The starting design was a 117-residue nanobody (VHH) directed at an antibiotic biosynthesis monooxygenase family protein from Aureivirga, whose sequence here may represent a single domain.

Target: MKKTKDFTNCYAVIFVSERTDFDEEGYQKMAVEIENLVHKQNGFLGLDFGKDEKRITISYWETLEDIKNWKNNPRHQKAIADGKAKWYKNYSLRICKIEKSYDWELL

Starting nanobody: QVQLVESGGGLVQAGGSLRLSCAASGITVDDYIMAWYRQDPGKQRALVARIYYTGFTRYDDSVKGRFTISRDNAKNTVHLQMNSLKPEDTAVYYCNALDTSRNLSYWGQGTQVTVSS

Backbone model:
């Protein structure tokens, strides 16, 4: 019954960033709001997050059009603008097609 | 305990219709992205139809206009209405529930659809 996700032929958006020291409280508030909003986007299939020296978010999408629609979402656009203005030193974004997908877990 | 139980499969002549049902327990179907997949012998499962949290639906091109996915929250079920069936629609059909917050998906055991010419 229970199985892991299969994203073969879906898309991944890899967002890698470094924060400024500015406005941690505002950033956290924005991050919660955007995460809640993205879960309701058509075509959004899930995300993974990691943090060490850099912050890495990988979001999974059914189509390129779904990614484009999310980029054009007005609230997301405001978050992007605020990020460039105050929260990020730098970031990179890569849009990838997932050619093969499988999962493993320890029982 | 999450359980998805498919029903409504069977043998039908080309041009006919079937309605597949997926009864869910342990989850509420409107809290998940629900989908129907098909599996042909020796192949990986392929998406047929998906319904998102918002009610937005998406279909494989081969079934657009013929199949309709829907959700019945009161009965906690998901359906696939299959019209104008073709022999190429013959496959095992699986119900799937995707939890985007936990990166988990659940599968039913499948129901056979066979379309004769």
């Amino acid at each position: 019954m229970k199985k892991t996700k299969d994203f073969t032929n879906c898309y991944a958006v890899i967002f890698v960033s470094e924060r400024t020291d500015f406005d941690e409280e505002g950033y956290q508030k924005m991050a919660v709001e955007i995460e809640n909003l993205v879960h309701k986007q058509n075509g959004f299939l899930g995300l993974d997050f990691g943090k060490d020296e850099k912050r890495i978010t990988i979001s999974y999408w059914e189509t390129l059009e779904d990614i484009k629609n999310w980029k054009n979402n007005p609230r997301h656009q405001k978050a992007i603008a605020d990020g460039k203005a105050k929260w990020y030193k730098n970031y990179s974004l890569r849009i990838c097609k997932i050619e093969k997908s499988y999962d493993w877990e320890l029982l | 305990q999450v359980q998805l139980v498919e029903s409504g499969g069977g043998l039908v002549q080309a041009g006919g219709s079937l309605r597949l049902s997926c009864a869910a327990s342990g989850i509420t179907v409107d809290d998940y992205i629900m989908a129907w997949y098909r599996q042909d012998p020796g192949k990986q499962r392929a998406l047929v139809a998906r319904i998102y949290y918002t009610g937005f639906t998406r279909y494989d091109d081969s079934v657009k206009g013929r199949f309709t996915i829907s959700r019945d929250n009161a009965k906690n079920t998901v359906h696939l209405q299959m019209n104008s069936l073709k022999p190429e629609d013959t496959a095992v059909y699986y119900c799937n529930a995707l939890d985007t917050s936990r990166n988990l998906s659940y599968w039913g055991q499948g129901t056979q659809v066979t379309v004769s010419s």

Residues are numbered sequentially along each chain, not by an antibody scheme. All structures and binding outcomes were computed, and none was measured.

The nanobody engaged the target mainly through CDR2 and CDR3. In CDR2, R50, Y52 and R58 converged on target E62, while Y53 lay against target H39 and both T54 and F56 met target N42. In CDR3, L98 and T100 rested on the target's F44–G46 stretch, and N103 reached target K5, L47 and D48. Framework L4 touched target M1. Each variant below carried one nanobody edit and was compared with its parent, the best design up to that point.

## Variant 1: Y52R

In CDR2, Y52 packed against target N42 and G43 and hydrogen-bonded to target E62. Y52R was a predicted loss for binding, and the starting design was kept. The variant could not be placed on the target with confidence. Although arginine could in principle pair with a glutamate, its flexible chain may have been a poor substitute for the flat ring.

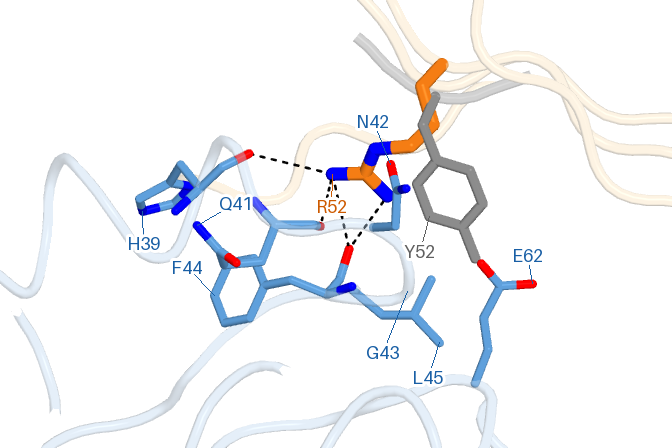
Y52R near target H39, Q41–L45 and E62, with the old side chain gray, the new one orange and target residues blue. Dashes in these pictures mark polar contacts in a single prediction; the text counts only contacts that most of the models share.

## Variant 2: I33T

CDR1 residue I33 only grazed target F44 and L45. Versus the parent, I33T was predicted to bind far worse, and it was discarded. No reliable pose emerged. Such light contact does not explain so large an effect, though the isoleucine may have supported neighboring loops or sheltered a nonpolar patch in a way that the smaller, polar threonine could not.

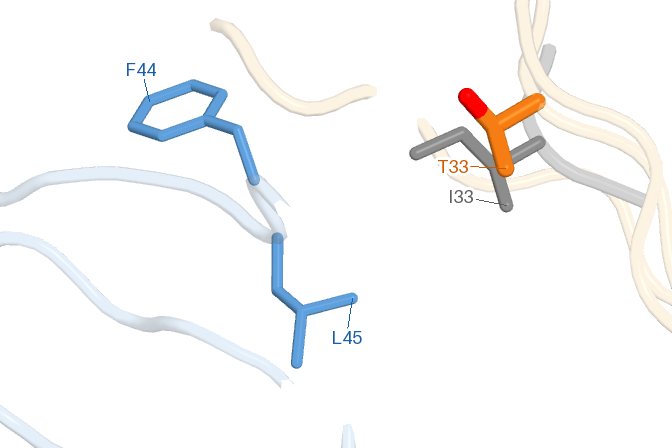
I33T beside target F44 and L45.

## Variant 3: S105G

S105, in CDR3, made only glancing contact with target K2, K3 and T4. After S105G, the predicted affinity was higher, and this variant became the parent. The glycine formed a backbone-to-backbone hydrogen bond with target T4, and nanobody L98 gained packing on target K5. Removing a side chain that contributed little probably let the two main chains approach each other.

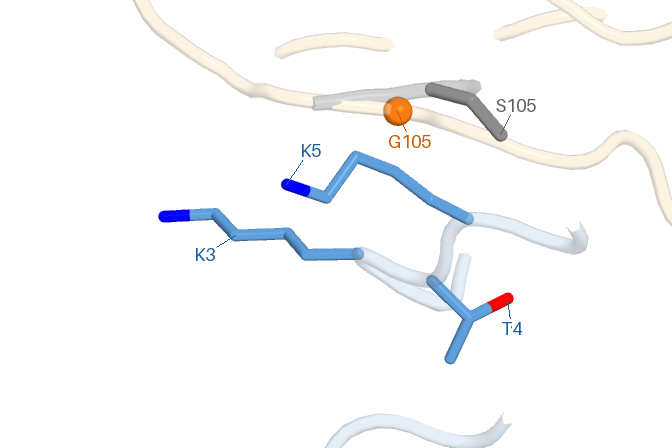
S105G with target K3, T4 and K5.

## Variant 4: Y52S

This edit shortened the CDR2 tyrosine that lay on target N42 and G43 and bonded to target E62. Y52S was a large loss for modelled binding and was not retained. The complex had no dependable pose. Serine keeps a hydroxyl, but is presumably too short to deliver it to the glutamate or to cover the target loop.

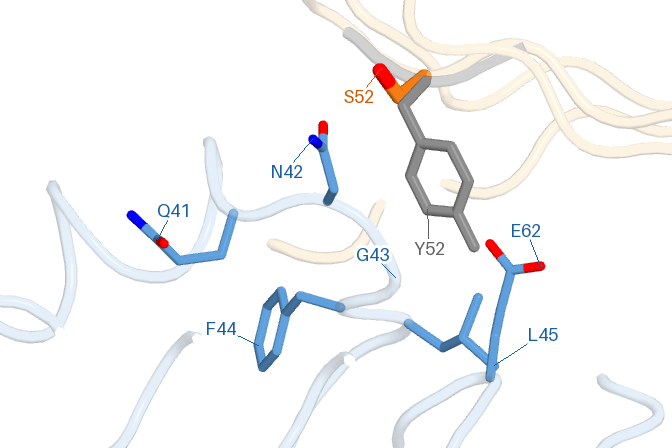
Y52S near target Q41–L45 and E62.

## Variant 5: Y106W

CDR3 residue Y106 rested against target M1 and K3. Versus the parent, Y106W was expected to bind about equally well, so the parent stayed in place. Tryptophan packed on the same residues, suggesting that the target's N-terminus tolerated a larger ring but offered it nothing further.

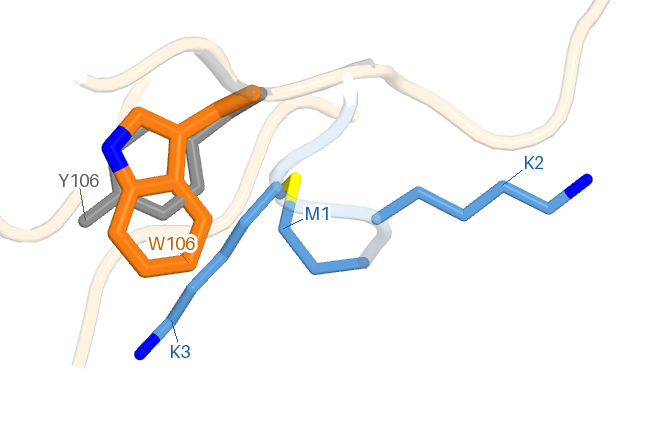
Y106W with target M1, K2 and K3.

## Variant 6: Y52R

Arginine again replaced the tyrosine that contacted target N42, G43 and E62, now in the S105G background. After Y52R, the computed affinity was lower, and the edit was dropped. R52 packed on target N42 and hydrogen-bonded to the target backbone at H39, Q41 and F44. Nanobody Y53 also bonded to the backbone of target H39, and nanobody R50 gained packing on target E62. These additions apparently did not make up for the tyrosine's contacts with G43 and E62.

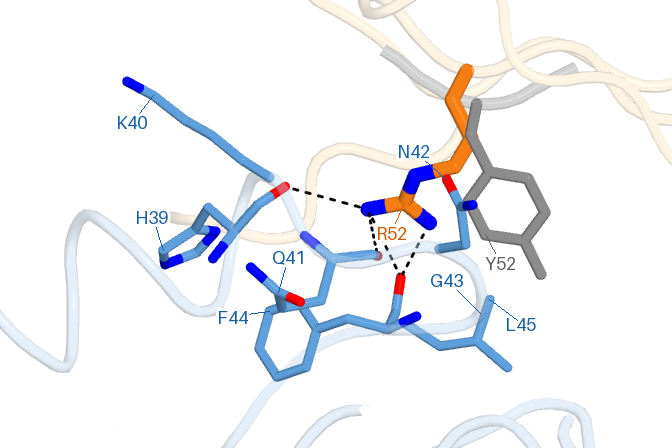
Y52R alongside target residues H39 through L45.

## Variant 7: R58K

R58, in CDR2, packed on target E62 and formed salt bridges with both E62 and target D66. R58K was a large predicted loss for binding, leaving the parent unchanged. No confident placement was found. Lysine preserves the charge, so the site probably depended on arginine's longer reach and broad guanidinium group, which can engage two carboxylates at once.

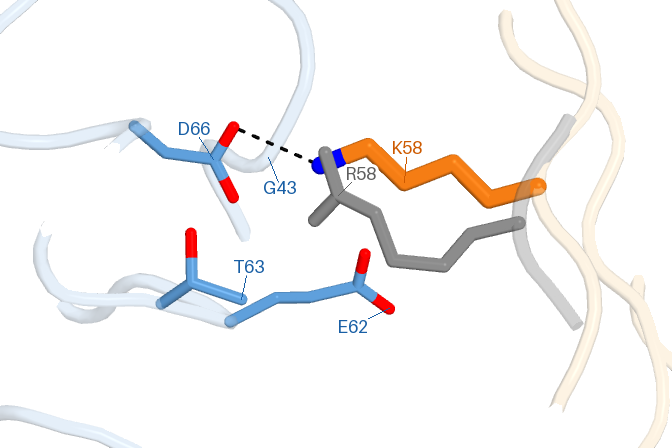
R58K near target G43, E62, T63 and D66.

## Variant 8: Y106L

Here an aliphatic side chain replaced the CDR3 tyrosine lying on target M1 and K3. Versus the parent, Y106L was predicted to bind better, and it was carried forward with S105G. Leucine touched only target M1. Nanobody Y52 gained packing on target L45, while framework residues L4 and W107 lost theirs on target M1 and T4, respectively. The contacts do not clearly explain the gain, although a side chain smaller than either aromatic may have let the loop settle more easily.

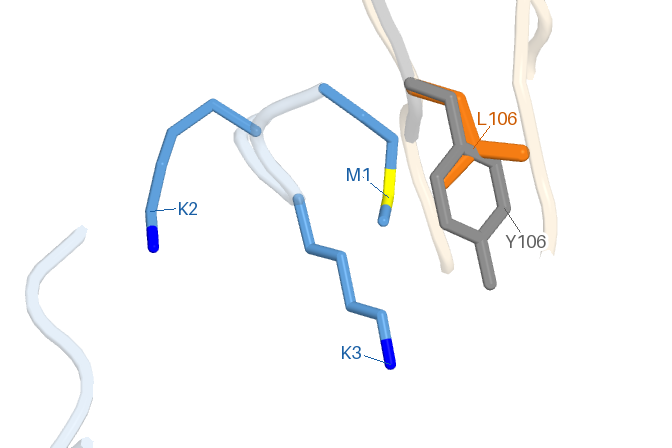
Y106L with target M1, K2 and K3.

## Variant 9: N103L

In this parent, CDR3 residue N103 hydrogen-bonded to target D48 and, through its backbone, to target K5. After N103L, the modelled affinity was lower, and the asparagine was kept. Leucine packed on target K5, F7, G46, L47 and Y60 but made neither bond. Nanobody L4 regained target M1, while nanobody L98 lost target K5. Broader packing seemed a poor exchange for a compact polar group beside the target's strand and aspartate.

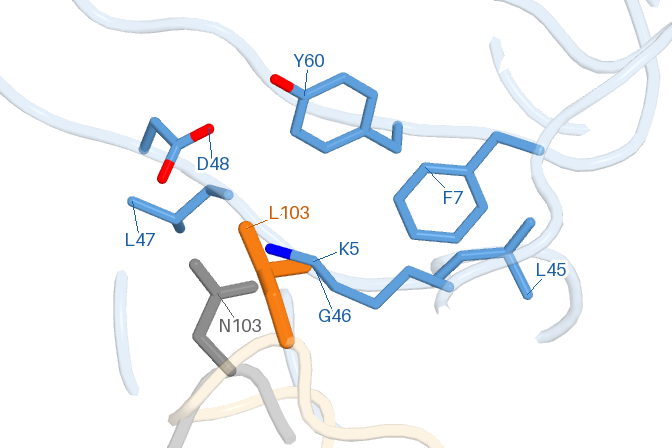
N103L among target K5, F7, L45–D48 and Y60.

## Variant 10: T100S

T100, in CDR3, hydrogen-bonded to target H39 and packed on target F44, L45 and G46. T100S was a computed loss for binding and was set aside. Serine kept the hydrogen bond, and nanobody S101 added another to the same histidine, but contact with target G46 disappeared. Threonine's methyl group probably filled space against the strand and helped steady the loop.

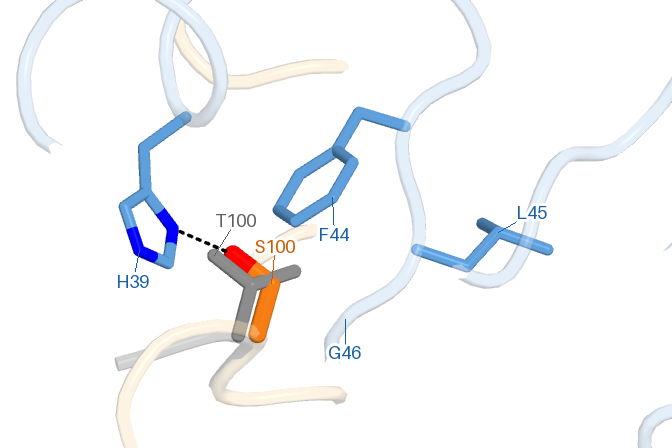
T100S with target H39, F44, L45 and G46.

## Variant 11: R50K

CDR2 residue R50 lay against target L45 and formed a salt bridge with target E62. Versus the parent, R50K was predicted to bind far worse, and it was not adopted. The pose became uncertain. As at nanobody position 58, positive charge alone appeared insufficient, perhaps because the flat guanidinium group was needed to combine packing with a well-aligned salt bridge.

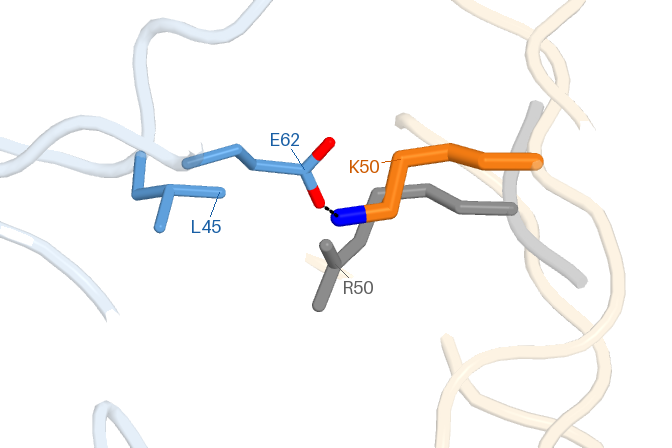
R50K beside target L45 and E62.

## Variant 12: Y52R

In the S105G/Y106L parent, Y52 packed on target N42, G43 and L45 and bonded to target E62. After Y52R, the expected affinity was again lower, and tyrosine stayed. Arginine packed on target N42 and bonded to the target backbone at Q41 and F44. Nanobody R50 traded packing on target L45 for E62, nanobody Y53 bonded to the backbone of target H39, and nanobody T54 lost its bond to target N42. The arginine thus seemed to favor backbone carbonyls over the glutamate, disturbing its neighbors.

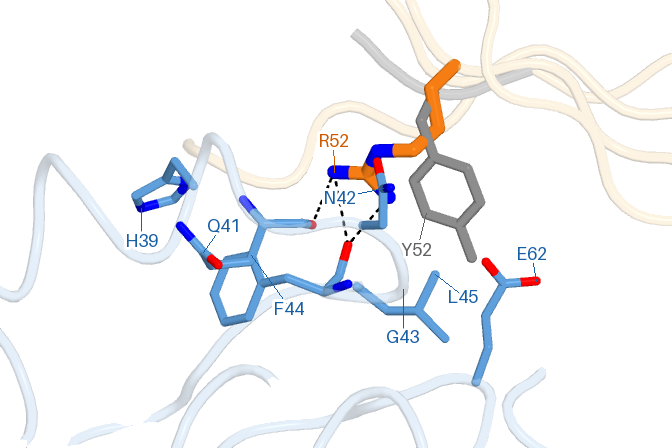
Y52R in the S105G/Y106L background, with target H39, Q41–L45 and E62.

## Variant 13: G105W

The glycine introduced into CDR3 shared a main-chain hydrogen bond with target T4. G105W was a large predicted gain for binding, and this variant became the parent. Tryptophan packed across target K5, D6 and F7. Its position no longer bonded to T4, nanobody L98 and N103 lost their contacts with target K5, and nanobody Y52 lost target L45. The indole probably outweighed these losses by covering a surface that neither serine nor glycine could reach.

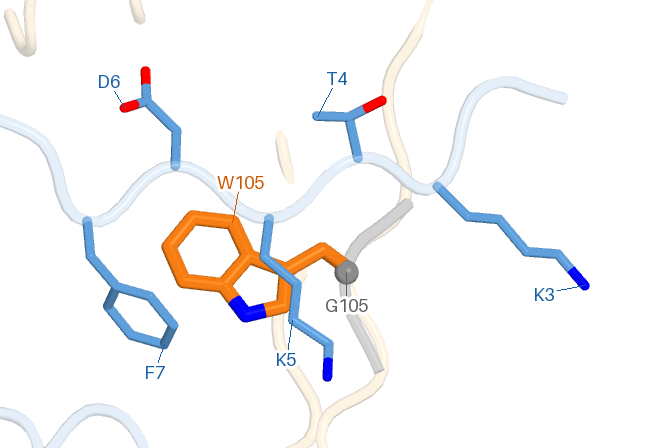
G105W alongside target residues K3 through F7.

## Variant 14: N103W

With W105 in place, nanobody N103 hydrogen-bonded to the backbone of target L47. Versus the parent, N103W was modelled as binding far worse, and it was discarded. Tryptophan kept that bond, added one to target D48, and packed on target K5, F7, G46, L47, D48 and Y60. Nanobody R50 and L104, however, lost their packing on target L45 and K3, respectively. The local contacts do not account for the outcome; the bulky ring may have pushed the rest of the interface out of position.

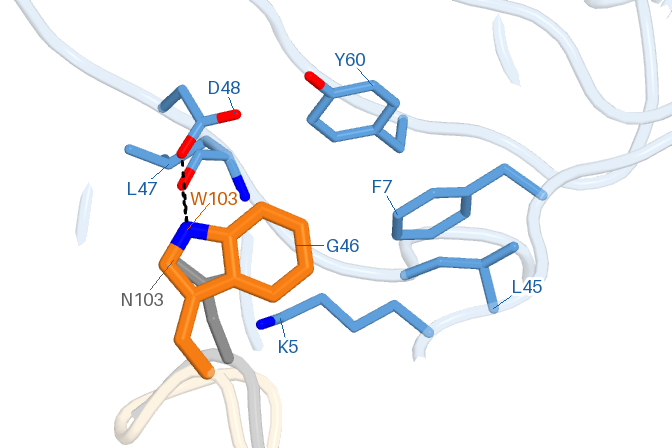
N103W among target K5, F7, L45–D48 and Y60.

## Variant 15: R58W

An aromatic side chain replaced the CDR2 arginine that bridged target E62 and D66. After R58W, the predicted affinity was much lower, and the parent was retained. No trustworthy pose was obtained. Tryptophan cannot form salt bridges, and together with the lysine result this suggested that the acidic pair required both the charge and the shape of arginine.

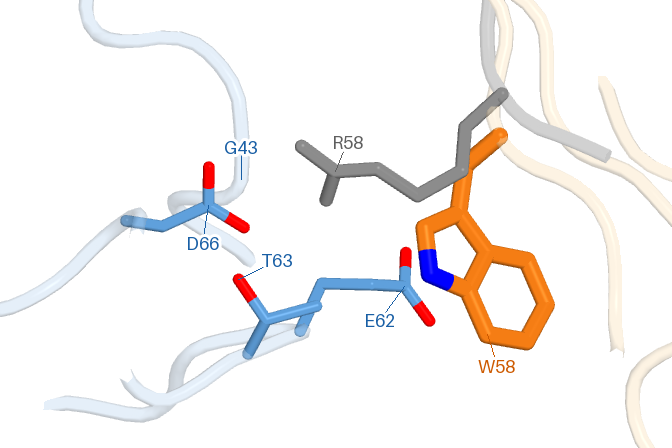
R58W near target G43, E62, T63 and D66.

## Variant 16: Y52I

Nanobody Y52 packed on target N42 and G43 and bonded to target E62 in this parent. Y52I was a large loss for computed binding and was not kept. The variant lacked a well-defined pose. Isoleucine, like serine, fared worse than arginine had, consistent with a position that needed both length and a hydrogen-bonding tip, best supplied by tyrosine.

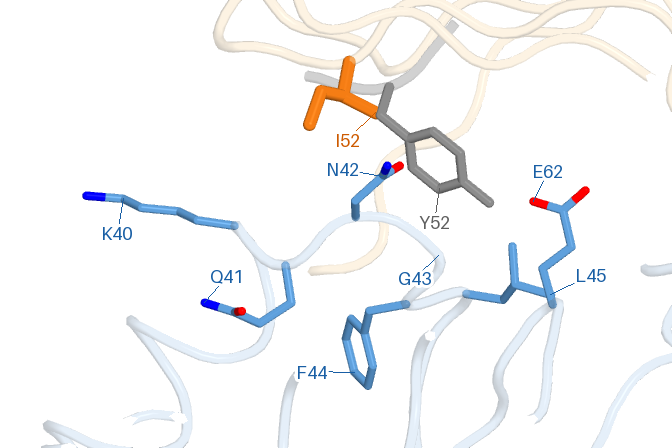
Y52I near target K40–L45 and E62.

## Final design and the target's preferences

The best design was variant 13, which differed from the start by S105W/Y106L. It was predicted to bind far better than the starting nanobody, with a confidently modelled interface.

Final nanobody: QVQLVESGGGLVQAGGSLRLSCAASGITVDDYIMAWYRQDPGKQRALVARIYYTGFTRYDDSVKGRFTISRDNAKNTVHLQMNSLKPEDTAVYYCNALDTSRNLWLWGQGTQVTVSS

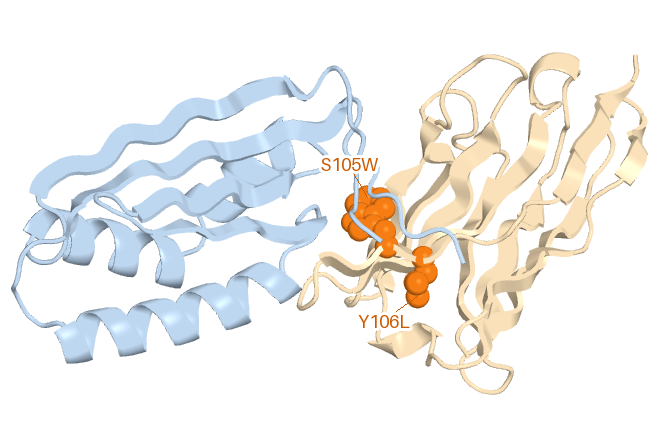
The final complex, with the target pale blue, the nanobody pale orange and the side chains that differ from the start as orange spheres.

The original CDR2 contacts persisted, while nanobody residues 104–107 lay along the target's N-terminal segment. L106 touched target M1 and K3, and framework W107 bonded to the target backbone at K2 and T4. Nanobody R45 sat near target K2, a like-charge pairing that was not explored.

Overall, the predictions favored arginines at nanobody positions 50 and 58 for the target's acidic E62/D66 patch, and tyrosine at 52 to cover target N42 and G43 while bonding to E62. Near the target's F44–D48 stretch, they preferred isoleucine at 33, threonine at 100 and a compact, polar asparagine at 103. The gains came along the target's N-terminal segment, where the predictions favored a large aromatic at 105 against target K5–F7 and leucine at 106 against target M1. They argued against exchanging either arginine for lysine, replacing Y52, trimming I33 or T100, and putting larger hydrophobic groups at 103, even when these added contacts.